The surface this binder covers on its target, the PTS sugar transporter subunit IIA from Lactobacillales (possibly a single domain of it), is a stretch of mostly hydrophobic strands bordered by helices and loops. The binder, an 89-residue miniprotein, lays two helices across it.

Target sequence: MDIRDLLLKNVMIMDLKGTTKEAVIDEMVAKYHAEGIVTDADEYRNDILKRESESTTGIGEGIAMPHAKDSAVTRATVLFAKSTKGVDFNALDGQPVHLFFMIAAPEGANNEHLAALAALSSTFDQ

Starting binder: MTEKEKKRAELERRRRRLKRRVARRLSPFKDVFVRYQELLVKEEEEEEEMGEEEEEEKEELERKIDVALRVLLQNAAELFNIDDELRRQ

The two are predicted to dock like this:
Amino acid sequence: MDIRDLLLKNVMIMDLKGTTKEAVIDEMVAKYHAEGIVTDADEYRNDILKRESESTTGIGEGIAMPHAKDSAVTRATVLFAKSTKGVDFNALDGQPVHLFFMIAAPEGANNEHLAALAALSSTFDQ
Amino acid sequence: MTEKEKKRAELERRRRRLKRRVARRLSPFKDVFVRYQELLVKEEEEEEEMGEEEEEEKEELERKIDVALRVLLQNAAELFNIDDELRRQ
């Protein structure tokens, strides 16, 4: 299994249209829903926003990593999105966020399983 | 400060350090993801007009994306663990 199978071209957003945190999260969740990765968009959106309210996932350098485990997620997936204008995500370095990696995981997913997928990919000589 | 409050403060410091580390490690890959996405869109729109140089660039970008996704997933798993522990506190 190639690690790039977690980053499907059908879950990439070329340019986010939203200008607020909530709007871009809505766009990313809608993409996941349209592609069948997320079966209940409102539930997943609420989990992402709840997680975000606990502490920012704007990690600096123009990057954010919105994430939540949710029973509506059908399989572990990474969504990549770009915002040309940038979005205020209350990032750790105070800068707008331009690149988003939304990490979706089923609620039963073991966090060590996600790390093991990355480690297995590194040992695959392809 | 209680033992519970000390534990929470330690987890929050660990989470902040991890976020900074991930940002630093992913920052060199920002242009890689953007360029790869551009090539995928061009390939889909034009179907047959990618040159040999663009195909070689795409293959190089794919190898770099594999590295970046490994960094992302390994650190995301640790972030999920810290988040889970903080919710239990």

All structures here are computed, and every effect on binding is a prediction model's judgment of the interface, not a measurement. Each variant is built from and compared with the reference, the best design so far. Edits always name binder residues.

Q: What does K19Q, in the first helix, do?

A: It is expected to help, and becomes the reference. Glutamine loses the hydrogen bond to target S55 but keeps the one to the backbone of T56, and still rests against I59 and L92. The lysine lay near the target's positive R51, so relief of repulsion is a plausible reason.

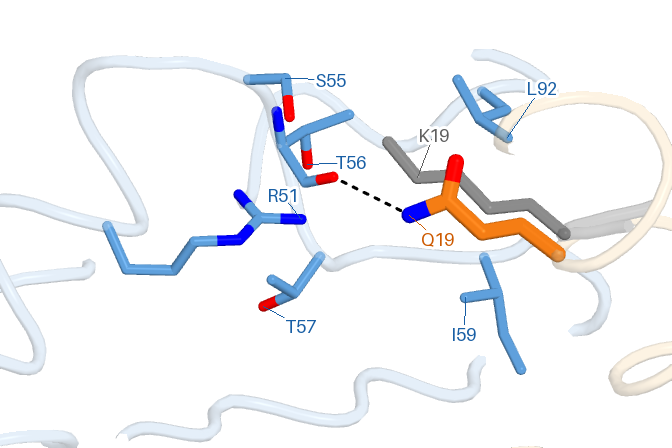
K19Q near target R51, S55, T56, I59 and L92, with the old side chain gray, the new one orange and target residues blue. Dashes in these pictures mark polar contacts in a single prediction; a bond that most other predictions lack is treated as absent in the text.

Q: How do R20W, Y36W and L69M fare together?

A: They score level with the reference, which stays. Binder W20 touches target L92 as the arginine did, and W36 reaches beyond target M12 to R4 and L7. Binder M69 trades target R4 for V78. The rearranged packing brings no evident net gain.

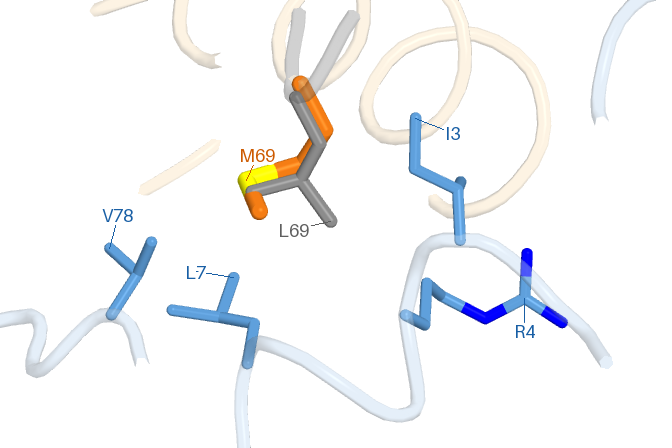
L69M beside target I3, R4, L7 and V78.

Q: What about reversing a charge in the second helix with E59K?

A: No change is expected. Neither side chain steadily touches the target, which probably explains the indifference.

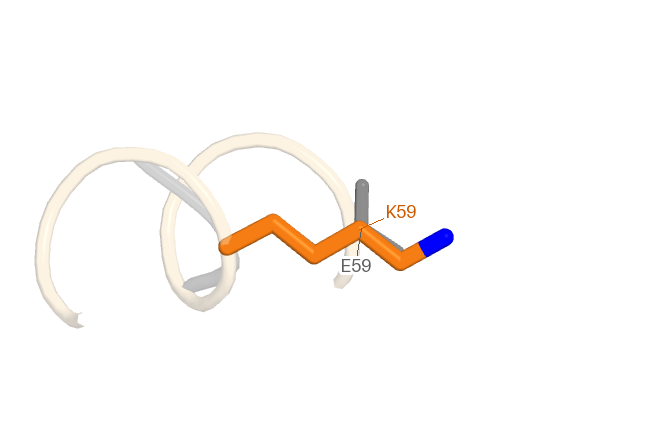
E59K, with no target residue close enough to draw.

Q: And L72R, further along that helix?

A: It scores far below the reference. The leucine nestles among target M65, V78, F101 and I103, whereas with arginine the complex cannot be placed reliably. This hydrophobic patch likely cannot accommodate a long, charged side chain.

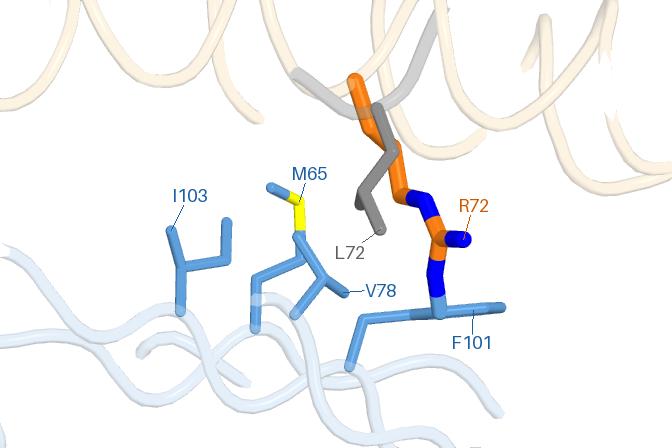
L72R with target M65, V78, F101 and I103.

Q: What comes of R70F?

A: The score holds steady, and the edit is not kept. Arginine touches target I3, S121 and S122 and hydrogen-bonds to the backbone of S121. Phenylalanine lies instead on target A118 and A119, apparently an even exchange of polar contact for nonpolar.

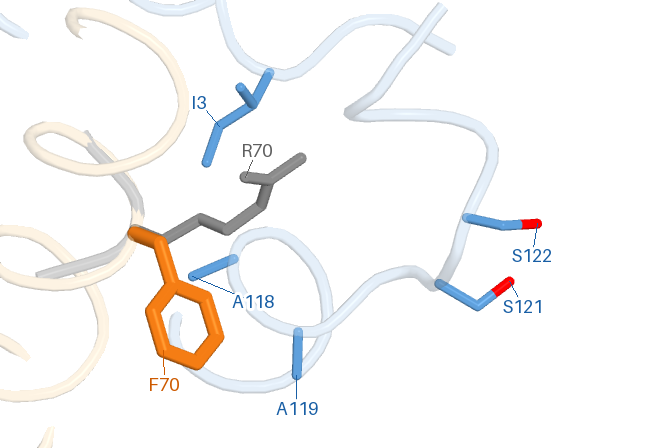
R70F near target I3, A118, A119, S121 and S122.

Q: Does lengthening an acid with D83E matter?

A: It is expected neither to help nor to hurt. Glutamate preserves the salt bridge to target R51 and the hydrogen bond to H67, and adds some packing on H67. Either acid seems able to reach these partners.

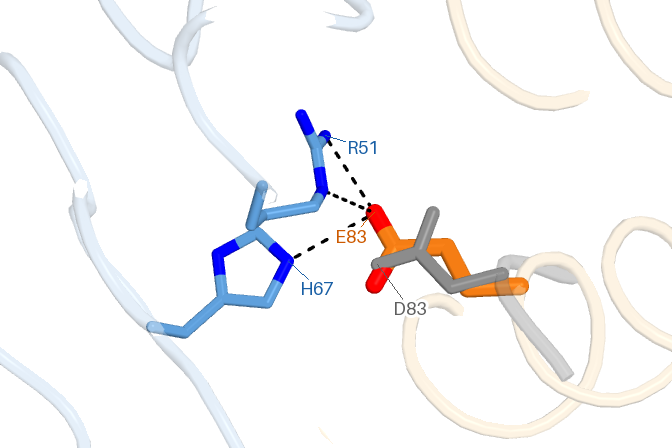
D83E with target R51 and H67.

Q: What happens with Q37E, E62Q and L79F?

A: The trio is expected to hurt. Binder E37 leaves target M12 and shifts its hydrogen bond from the backbone of I13 to that of M14. Binder Q62 gives up the salt bridge to target R4, while F79 adds target H67 to its M65 contact. Binder L40, I65 and L72 also lose packing, and no one edit can be blamed.

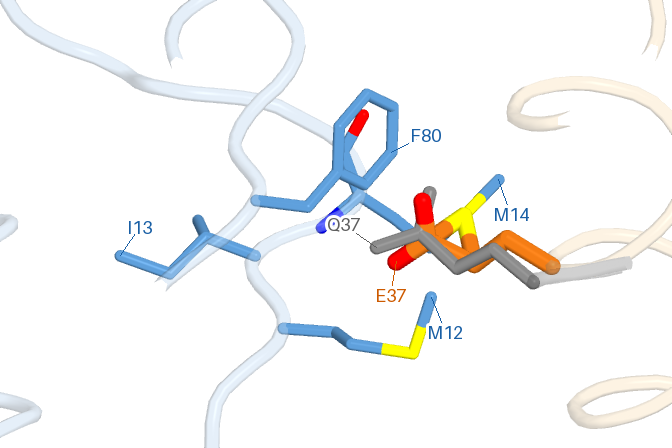
Q37E beside target M12, I13, M14 and F80.

Q: How about R16M, F33L and E62Y?

A: This variant scores below the reference. Position 16 only grazes target L92 either way. The smaller L33 keeps target F80 and F101 but loses L7, and Y62 swaps the salt bridge with target R4 for a hydrogen bond to D2. Binder Q19 also loses its hydrogen bond, so several small losses may be adding up.

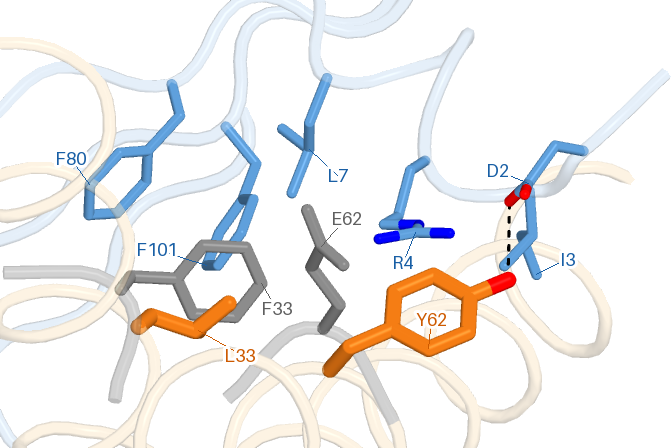
F33L and E62Y with target D2, I3, R4, L7, F80 and F101.

Q: What do Q37A, R70F and L72I do in combination?

A: They score above the reference, and all three are carried forward. Binder A37 still touches target M14 and F80 but has no hydrogen bond, and F70 rests on target A118. Binder I72 keeps target F101 and I103, while its neighbor L73 takes over V78. The nonpolar surfaces may fit better, though R70F alone was neutral and the credit cannot be assigned.

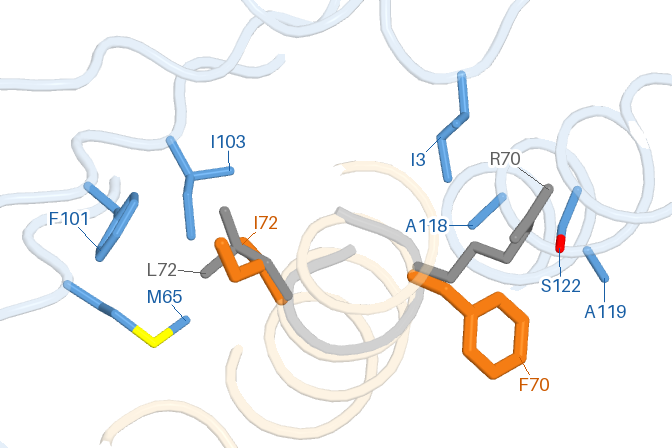
R70F and L72I near target I3, M65, F101, I103, A118 and S122.

Q: Does D31E, in the first helix, make a difference?

A: It scores much like the new reference. Both acids lack a lasting target contact, so the extra length presumably goes unnoticed.

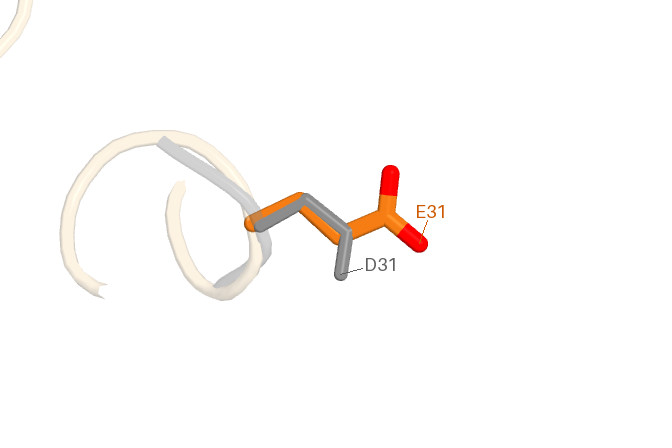
D31E, with no target residue near enough to show.

Q: What follows from Q19K, V22I and D66L?

A: Together they are expected to hurt. Lysine regains its hydrogen bond to target S55, and I22 reaches target M65 as well as I59. Binder L66 abandons target I3 and the R4 salt bridge for F124, and binder E62 and I65 stop packing on R4. Either the returning lysine or the loosened hold on R4 could be responsible.

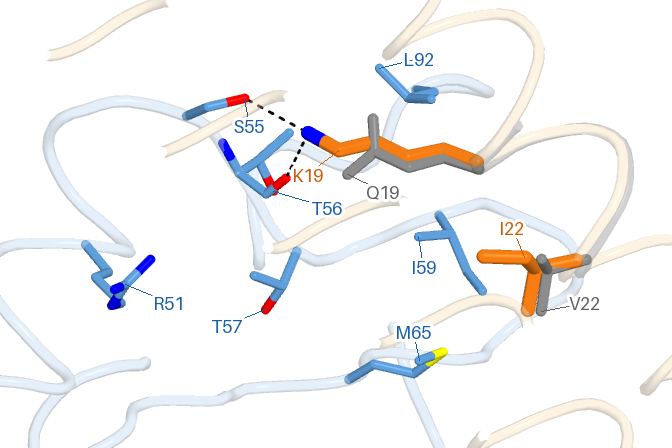
Q19K and V22I with target R51, S55, T56, I59, M65 and L92.

Q: Where do V41H, E62N and D83E leave the design?

A: About level with the reference. Position 41 loses only a faint touch on target M14, and E83 maintains the links to target R51 and H67. Binder N62 stays against target R4, with a backbone hydrogen bond replacing the salt bridge, which suggests that this bridge is dispensable.

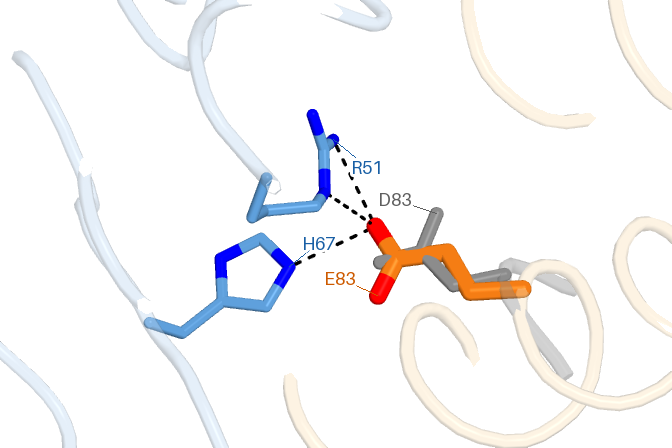
D83E next to target R51 and H67.

Q: What does F33M do by itself?

A: No real shift is expected. Methionine lets go of target L7 but still covers F80 and F101, so an aromatic ring appears optional. Losing L7 is therefore unlikely to explain the earlier F33L trio on its own.

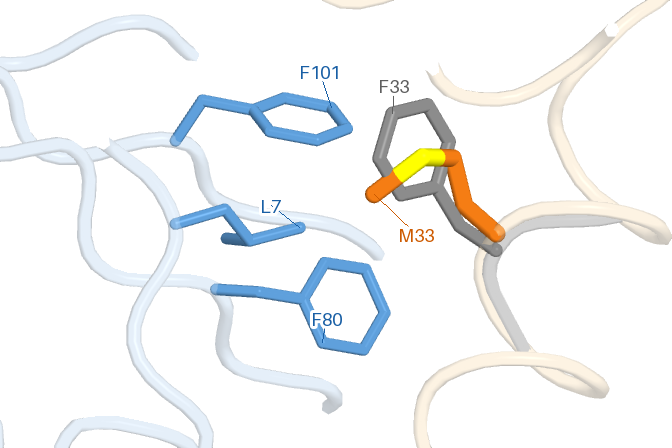
F33M with target L7, F80 and F101.

Q: And D83E alone, on the present reference?

A: The score is again essentially unchanged. The bonds to target R51 and H67 persist. Binder R87 loses both its salt bridge to target E54 and its closeness to the like-charged R51, effects that may cancel.

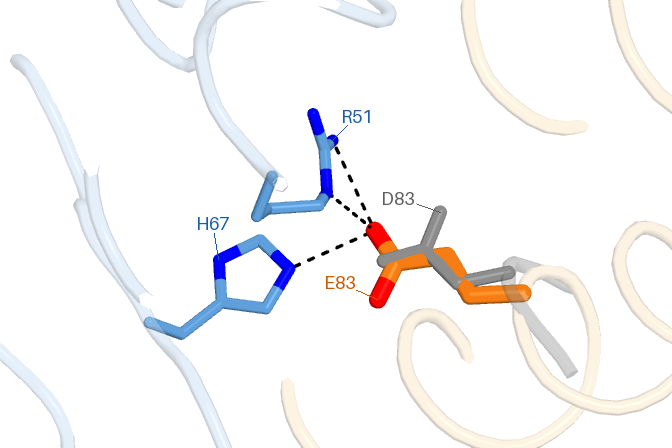
D83E alongside target R51 and H67.

Q: How do Y36A, E62D and F80Y compare?

A: They score below the reference. The shortened A36 and D62 fall out of contact with target M12 and R4 respectively, and binder I65 and L69 slip off R4 too. Binder Y80 hydrogen-bonds to the backbone of target A68 and I103 but loses packing on A105 and N111. The new bonds apparently do not repay the combined losses.

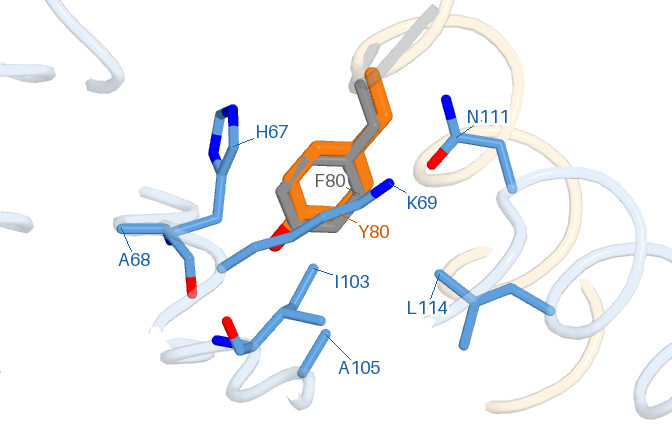
F80Y among target H67, A68, K69, I103, A105, N111 and L114.

Q: What is the effect of V22T?

A: It scores on a par with the reference. Threonine has nearly the shape of valine and sits on target I59 just the same, so the hydroxyl seems tolerated.

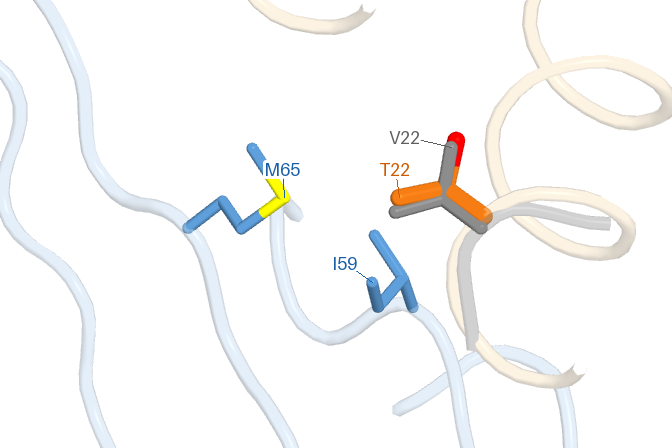
V22T near target I59 and M65.

Q: What about Q19N, I72Y and N81Q?

A: They are expected to hurt badly. The shorter N19 loses the hydrogen bond to the backbone of target T56, and the longer Q81 loses the one to target N111. Binder Y72 spreads over target M65, V78, F101 and I103, while L73 comes off V78. A bulky, polar-tipped ring may suit this patch poorly, but the lost bonds could matter as well.

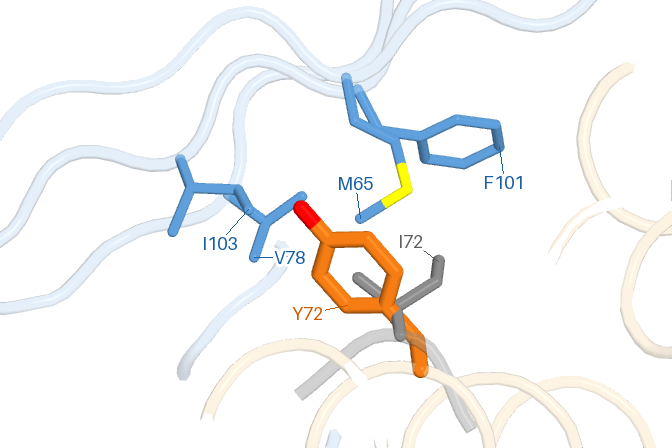
I72Y with target M65, V78, F101 and I103.

Q: How do V41H, E62N and L73I turn out?

A: They score about the same as the reference, which stands. Binder H41 now touches target M14, and N62 leans on target R4 without a salt bridge. Binder I73 loses target I3 but retains L6, V78 and A118, seemingly enough nonpolar contact.

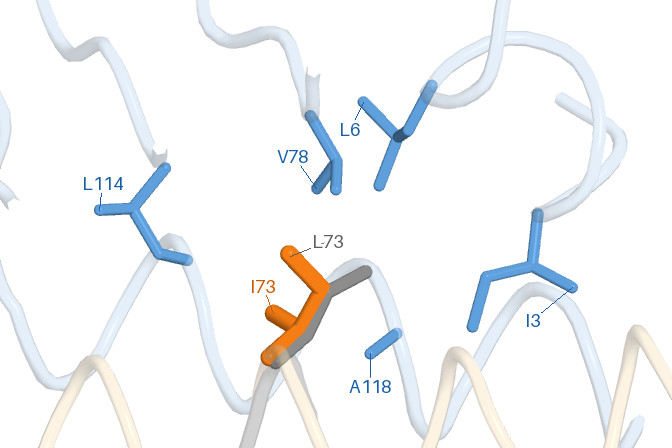
L73I beside target I3, L6, V78, L114 and A118.

The best design overall carries K19Q, Q37A, R70F and L72I. It scores far above the start, and its interface is predicted with confidence.

Final binder: MTEKEKKRAELERRRRRLQRRVARRLSPFKDVFVRYAELLVKEEEEEEEMGEEEEEEKEELERKIDVALFVILQNAAELFNIDDELRRQ

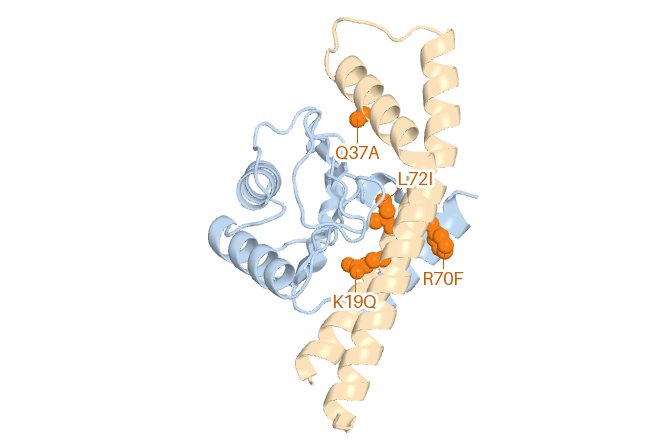
The whole final complex, with the target pale blue, the binder pale orange and the side chains that differ from the start as orange spheres.

For this target, the predictions favor a nonpolar center. Binder position 72 does best with isoleucine or leucine against target F101 and I103, supported by leucine or isoleucine at 73 and phenylalanine or methionine at 33. Binder F80 packs beside target H67 and L114. Alanine at 37 and phenylalanine at 70 belong to the best combination, though neither shows a benefit alone.

Around that center, the predictions favor neutral glutamine at binder position 19, bonded to the backbone of target T56, and accept either acid at 83 facing target R51 and H67. The best design also keeps binder N81 bonded to target N111, and binder E62, I65 and D66 gathered around target R4, with asparagine tolerated at 62.

The clearest thing to avoid is arginine at binder position 72, and lysine at 19 is also disfavored. Tyrosine at 72 or 80 and loss of packing around target R4 deserve caution, although they appear only in variants with several edits.